The starting design was a 73-residue helical minibinder that laid its second and third helices across the strands and loops of its target, a DUF306 domain-containing protein from Myxococcia.

Target sequence: MNQVTLEDTYWALLELNGKAITVSVNDKAPFLELSSKKASAFGFGGCNRFFGTYEATARSLSFGAMGATRMACPEGMGQEQELFTVLATTTRYEIHGSKLLLFADDEPLARFEARTKPE

Starting design: SPKARREAEDARLLARAERLLAIVEANPGEDWAPSLRLFLKHIIKFLREGDDTASELREVRALLDDVQEIVSQ

Co-folded model of the target and the binder:
């Protein structure tokens, strides 16, 4: 039986710092994906797209410096900045079924859910 | 063939990303330049490694469209 893996999974964002996220009007949901072949992390923060690198072991996870587009949006900029800060401070992860949890040591930072990549 | 189309798209996106990087590097004083430079370098590395799925190529195309819009303001 195959389990959801950290890599090569479309991770839809659900919560940041204990708060359920909101999705901006007319926008796709924030997400994160990690390419195993290329050691690349990329996604969408709600307004801007981001792309960078990651390193992971069975328990640890850290993201390298992220590049992002620099668009201004009427909503969601604070939530997007929260996500970028979460990624920058992540030190480990846990996977529980279809859920991905990110942590700074013992502090929970974010929760994602595995989903089928949208068109 | 589907593989040949993906390889051709990979090559087109790579050339486009390299041209956009050149524009960004020619404009180091713009607010967007440091972040877009890093963004494009990651995209170029991703594309140079090849073997991309159609879904990955659609995402990269969308990313480059956004960059093009920003630098063309």

Every structure here was computed, and every statement about binding comes from a prediction rather than a measurement.

On binder helix 2, Phe39 nestled between target residues 49 to 51 and 67 to 69, while His42, Ile43 and Phe46 gathered around target Phe51. On helix 3, Glu59 and Asp66 formed salt bridges with target Arg49. Residues below belong to the binder unless marked as the target's.

## Candidate 1

The substitutions were Asp31 to Lys, Leu38 to Gln and Ile70 to Lys. Asp31, in a loop, had grazed target Arg70, Leu38 had rested on target Ala65, Met66 and Gly67, and Ile70 on target Thr69 and Met71. The binder bearing all three was predicted to engage the target about as tightly as the starting design, which remained the running best. Its placement was too uncertain to show why.

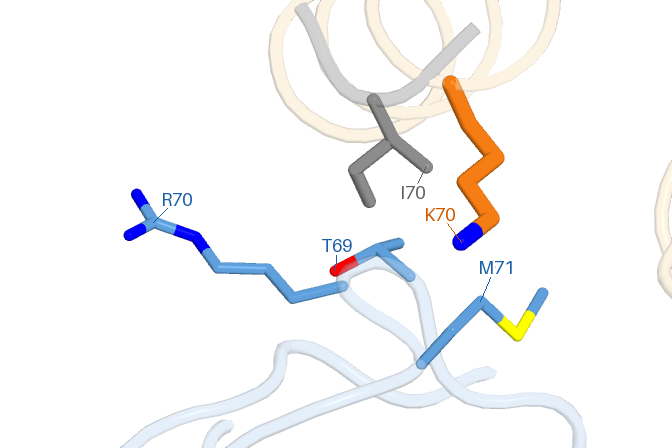
Ile70 to Lys, with the old side chain in gray, the new one in orange, and target Thr69, Arg70 and Met71 in blue. Throughout, dashed lines are the polar contacts of just the one model drawn; the discussion ignores those that don't recur across predictions.

## Candidate 2

Ile43 to Met changed a helix 2 residue that lay against target Phe51. This variant's computed binding was on par with that of the running best, and it was set aside. No reliable pose emerged, though one hydrophobic side chain may simply have stood in for another of similar size.

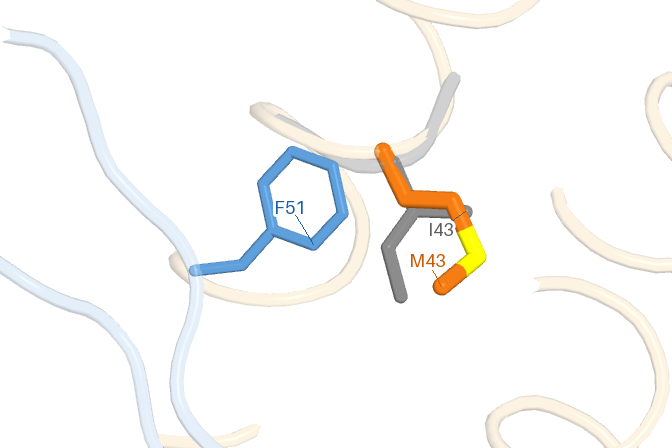
Ile43 to Met beside target Phe51.

## Candidate 3

Leu36 to Ala and Lys45 to Glu in helix 2 came with Asp51 to Thr in the following loop. Leu36 had touched target Thr69, Lys45 had brushed target Lys38, and Asp51 had formed a salt bridge with target Lys37. The predicted interaction suffered. The new contacts could not be established, but lost packing or the lost charge pair could have contributed.

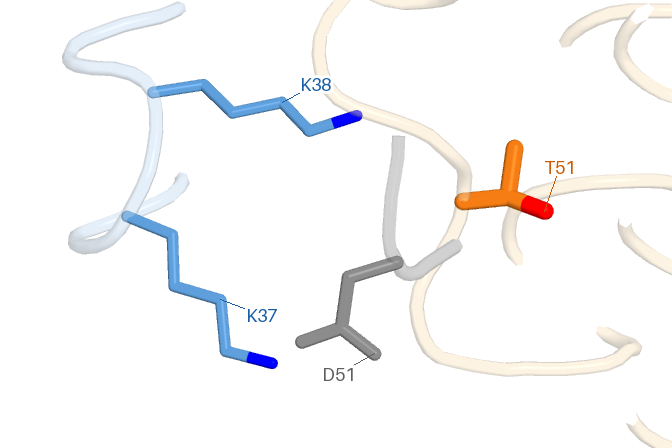
Asp51 to Thr, laid onto the earlier design's pose, near target Lys37 and Lys38.

## Candidate 4

Glu69 to Ala removed a helix 3 charge that had no lasting contact with the target. The binder bearing it was expected to hold the target about as tightly as the running best did. Alanine found no partner either, which probably explains the indifference, and it was not kept.

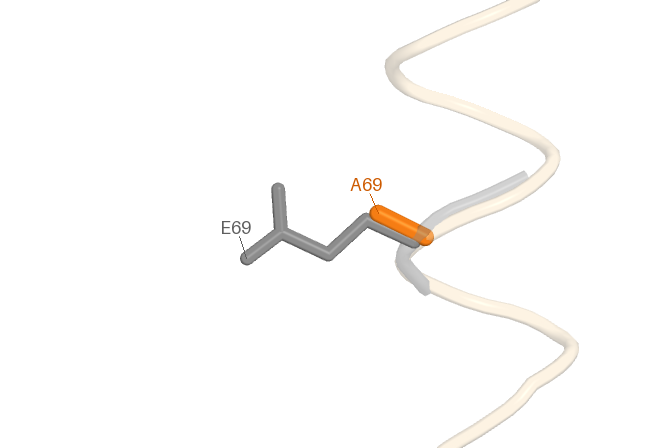
Glu69 to Ala, with no target residue near enough to draw.

## Candidate 5

This candidate combined Leu38 to Gln, Phe39 to Met, Leu47 to Tyr and Asp52 to Pro. Leu38 and Phe39 had together covered the target loop from Ala65 to Thr69, with Phe39 also reaching target Arg49, Phe50 and Phe51. Leu47 had skimmed target Lys38, with which Asp52 formed a salt bridge. Modelled binding was comparable to that of the running best, which stayed in place.

Gln38 retained only target Ala65, while Met39 held target Phe51 and Gly67 to Thr69. Tyr47 and Pro52 offered little contact. Elsewhere, Asp51 lost its salt bridge and Glu56 reached target Ser35 and Phe42. Gains may have offset losses, with methionine filling part of the ring's hydrophobic role.

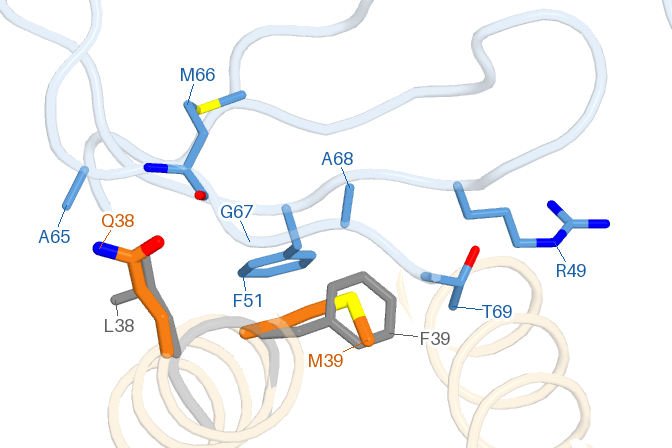
Phe39 to Met and Leu38 to Gln against target Arg49, Phe51 and Ala65 to Thr69.

## Candidate 6

Arg37 to Ala, Asp52 to Thr, Asp66 to Leu and Ile70 to Thr came together. Arg37 had lacked a steady partner, Asp52 and Asp66 had paired with target Lys38 and Arg49 respectively, and Ile70 had leaned on target Thr69 and Met71. The predicted interaction benefited greatly, and all four passed into the new running best.

Thr52 hydrogen-bonded to target Lys38, Leu66 just reached target Thr69, and Ala37 and Thr70 made no persistent contact. These sparser contacts do not explain the gain, and no single substitution can take the credit.

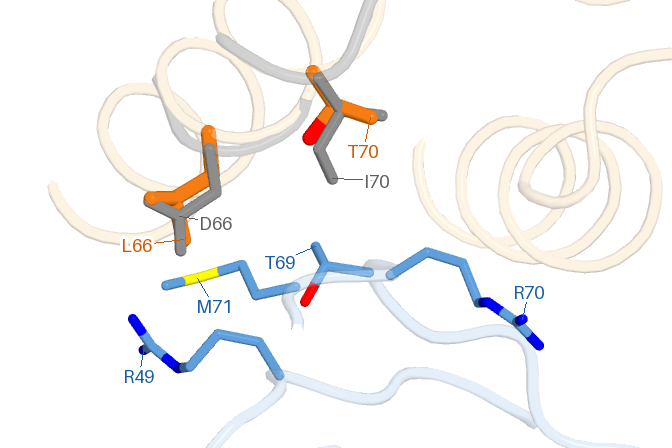
Asp66 to Leu and Ile70 to Thr near target Arg49, Thr69, Arg70 and Met71.

## Candidate 7

The substitutions were Ile43 to Trp, Leu47 to Glu and Ser55 to Tyr. Ile43 had sat on target Phe51, while Leu47 and Ser55 had lightly touched target Lys38 and Lys117 respectively. The binder bearing them was predicted to engage the target far less tightly than the running best did. It could not be placed with confidence, so crowding by the larger aromatic side chains is only a possibility.

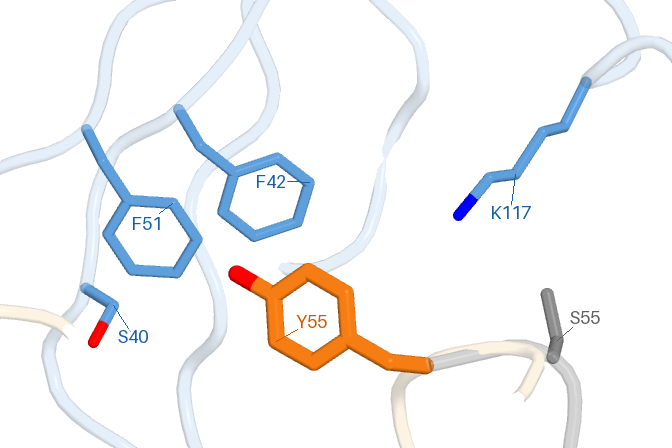
Ser55 to Tyr, laid onto the earlier design's pose, with target Ser40, Phe42, Phe51 and Lys117.

## Candidate 8

Leu63 to Met altered a helix 3 residue that pressed against target Arg49 and Phe51. Computed binding was far stronger than that of the running best, and the substitution was carried forward.

Met63 kept both contacts and added target Phe42, while Ser55 regained a hydrogen bond to target Lys117. A flexible, unbranched chain may have relieved an awkward fit of leucine against the target's strands, so the extra contact need not have been the cause.

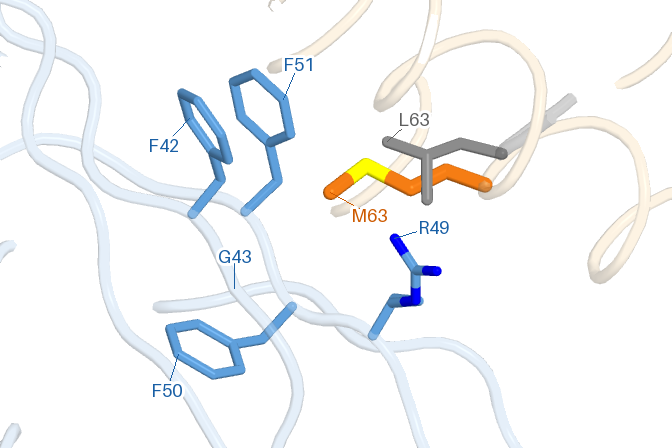
Leu63 to Met among target Phe42, Arg49 and Phe51.

## Candidate 9

Glu59 to Lys reversed a helix 3 charge that had formed salt bridges with target Arg49 and Lys117. The modelled interaction suffered badly.

Lys59 lay against target Phe31 and Phe42 and paired with target Glu33, but the original bridges disappeared, as did the Ser55 hydrogen bond. A site flanked by basic target residues probably prefers an acid, even when lysine can find a partner of its own.

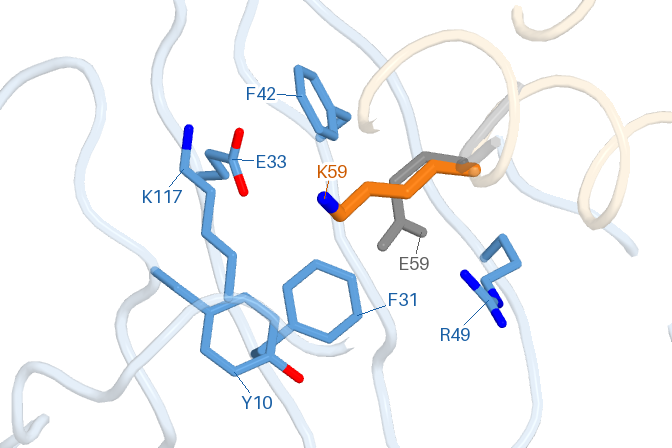
Glu59 to Lys with target Phe31, Glu33, Phe42, Arg49 and Lys117.

## Candidate 10

Leu38 to Ile, Phe39 to Ala and Phe46 to Glu all fell on helix 2. Leu38 had covered target Ala65 to Gly67, Phe39 had spanned the target's strand and loop, and Phe46 had met target Lys38, Ser40 and Phe51. This binder was expected to engage the target much less tightly than the running best did.

Ile38 preserved leucine's contacts, but Ala39 reached only target Gly67, Glu46 lost target Ser40, and contacts shifted elsewhere. Removing both aromatic rings likely cost hydrophobic packing, though their shares cannot be separated.

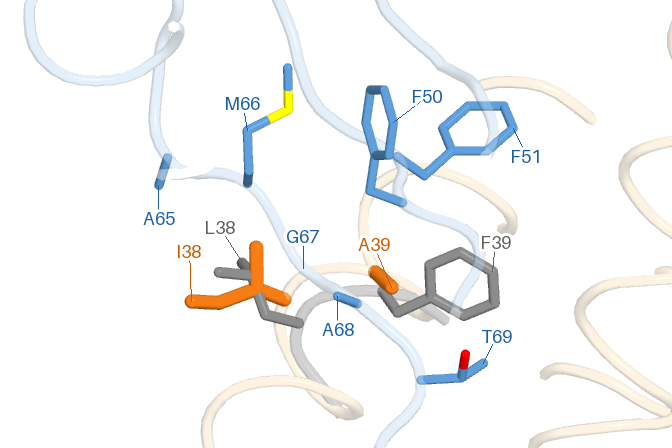
Phe39 to Ala and Leu38 to Ile facing target Phe50, Phe51 and Ala65 to Thr69.

## Candidate 11

Phe46 to Thr was tried alone. The ring had lain against target Lys38, Ser40 and Phe51, and its backbone had hydrogen-bonded to that lysine. Predicted binding was far weaker than that of the running best. There was no trustworthy pose, but a short, polar threonine probably could not cover the same surface.

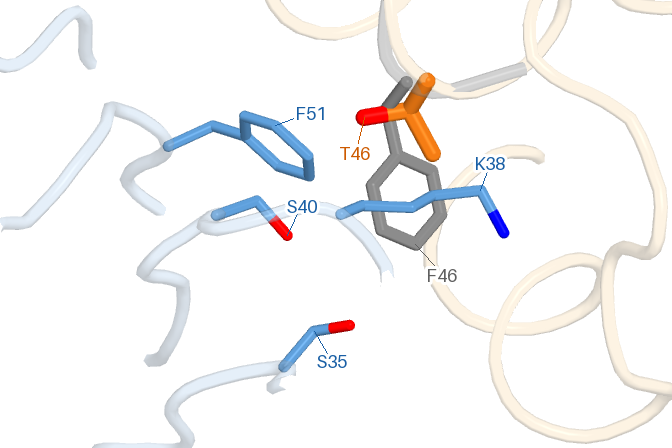
Phe46 to Thr near target Ser35, Lys38, Ser40 and Phe51.

## Candidate 12

Ala22 to Arg in helix 1 accompanied Leu66 to Asp and Val67 to Ala in helix 3. Ala22 had made no regular target contact, Leu66 had rested on target Thr69, and Val67 had grazed it. The computed interaction benefited, and this variant became the running best.

The restored Asp66 paired with target Arg49 and touched target Thr69 and Met71. Thr70 and Gln73 gained hydrogen bonds to the backbone of target Arg70, while Arg22 and Ala67 added no contacts. The salt bridge and a smaller neighbour may together have let the helix end settle closer.

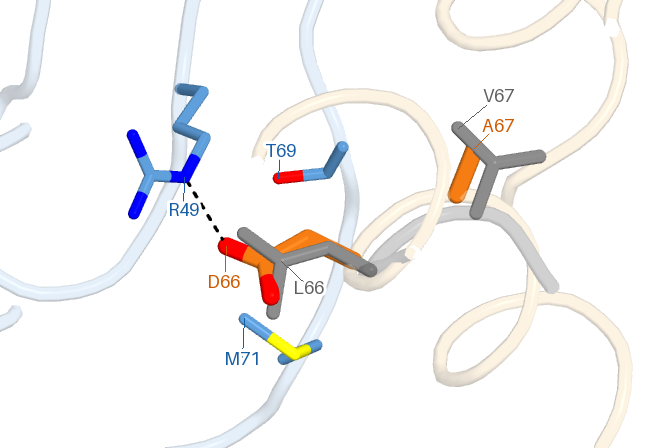
Leu66 to Asp and Val67 to Ala beside target Arg49, Thr69 and Met71.

## Candidate 13

The substitutions were Leu36 to Trp, Phe39 to Asp, Glu56 to Gln and Ala62 to Asn. Leu36 had touched target Thr69, next to the broad patch under Phe39. Glu56 and Ala62 had only brushed target Ser35 and Arg49 respectively. The binder bearing them was predicted to hold the target far less tightly than the running best did. Its pose was unresolved, but burying a charge in place of Phe39 is one plausible cause.

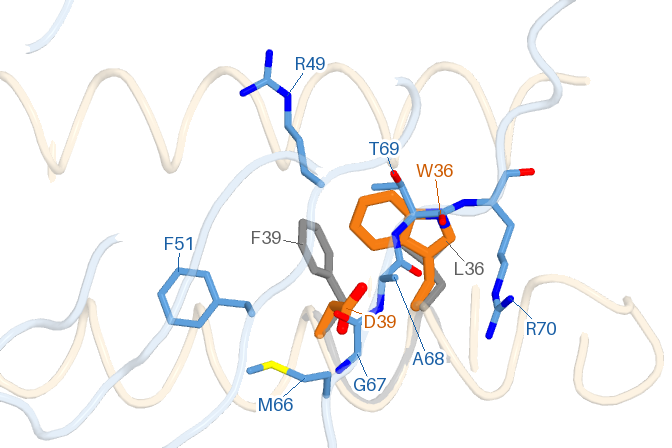
Phe39 to Asp and Leu36 to Trp, laid onto the earlier design's pose, with target Arg49, Phe51 and Met66 to Arg70.

## Candidate 14

Asp66 to Tyr replaced the acid that paired with target Arg49 and touched target Thr69 and Met71. Modelled binding was on par with that of the running best, so aspartate stayed. Tyrosine lost the salt bridge but kept those neighbours and added target Phe44, suggesting that packing could compensate for charge here.

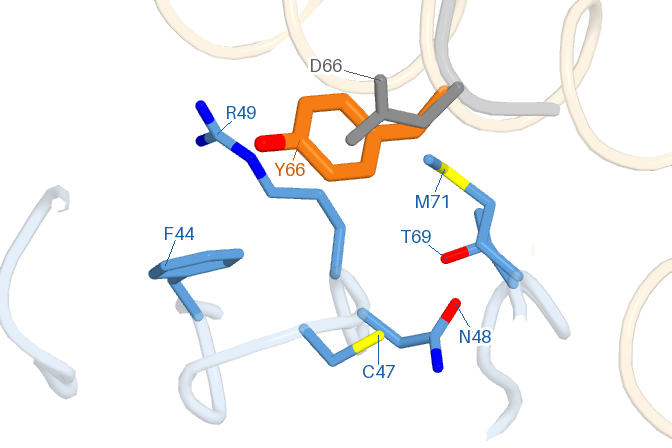
Asp66 to Tyr among target Phe44, Arg49, Thr69 and Met71.

## Candidate 15

Leu36 to Trp and Phe46 to Trp were combined with Glu59 to Val and Ala62 to Glu. Leu36 had contacted target Thr69, and Phe46 target Lys38, Ser40 and Phe51. Glu59 had lain on target Phe31 and Phe42 and paired with target Arg49, which Ala62 skimmed. The predicted interaction suffered heavily. With no dependable structure to inspect, oversized rings and the missing Glu59 charge both remain possible reasons.

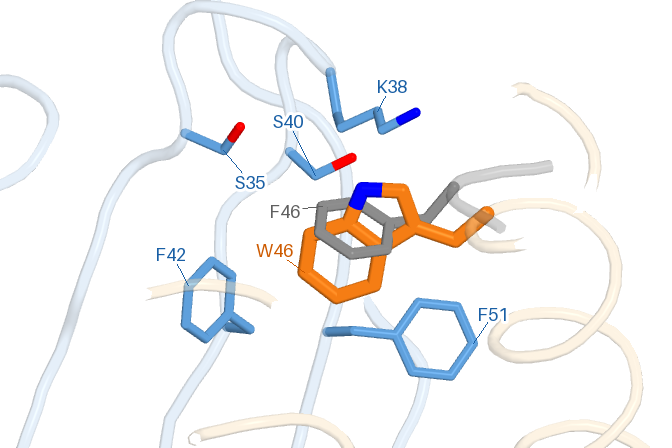
Phe46 to Trp near target Lys38, Ser40, Phe42 and Phe51.

## Candidate 16

Met63 to Ala shortened the side chain lying on target Phe42, Arg49 and Phe51. The binder bearing it was expected to engage the target about as tightly as the running best did, and methionine was retained. Ala63 made only glancing contact with target Arg49, Phe51 and Thr69. Avoiding leucine's shape may thus have mattered more than methionine's packing, although nearby residues had changed since that comparison.

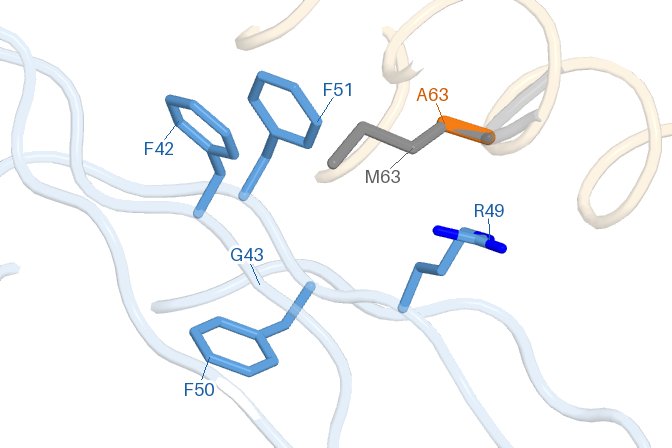
Met63 to Ala facing target Phe42, Arg49 and Phe51.

## What the predictions favor

The overall best was candidate 12: SPKARREAEDARLLARAERLLRIVEANPGEDWAPSLALFLKHIIKFLREGDTTASELREVRAMLDDAQETVSQ

It differed from the start by Ala22 to Arg, Arg37 to Ala, Asp52 to Thr, Leu63 to Met, Val67 to Ala and Ile70 to Thr. Its predicted binding was far stronger, and its interface was modelled with confidence.

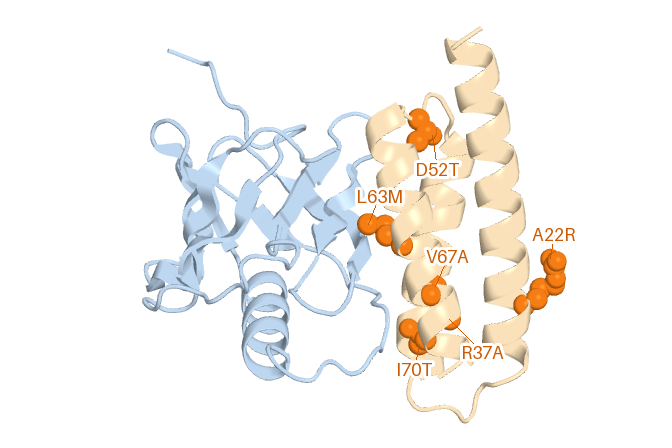
The final complex, with the target in pale blue, the binder in pale orange and side chains that differ from the start as orange spheres.

The predictions favor a hydrophobic helix 2 face over target Phe51 and the target loop from Ala65 to Thr69, built from Leu36, Leu38, Phe39, Ile43 and Phe46 around His42. Phenylalanine at 46 and glutamate at 59, facing target Arg49, have the clearest support, since replacing either alone was very costly. Positions 39 and 43 appear to need sizeable nonpolar side chains, and methionine was tolerated at each.

On helix 3, the predictions prefer methionine to leucine at 63 and also accept alanine, while 66 takes either aspartate or tyrosine. Polar residues suit the edges, with Asp51 and Thr52 meeting target Lys37 and Lys38, and Thr70 and Gln73 meeting the backbone of target Arg70.

They argue against lysine at 59 and threonine at 46. Alanine or aspartate at 39, glutamate at 46, and tryptophan at 36, 43 or 46 also look best avoided, though these were seen only alongside other substitutions.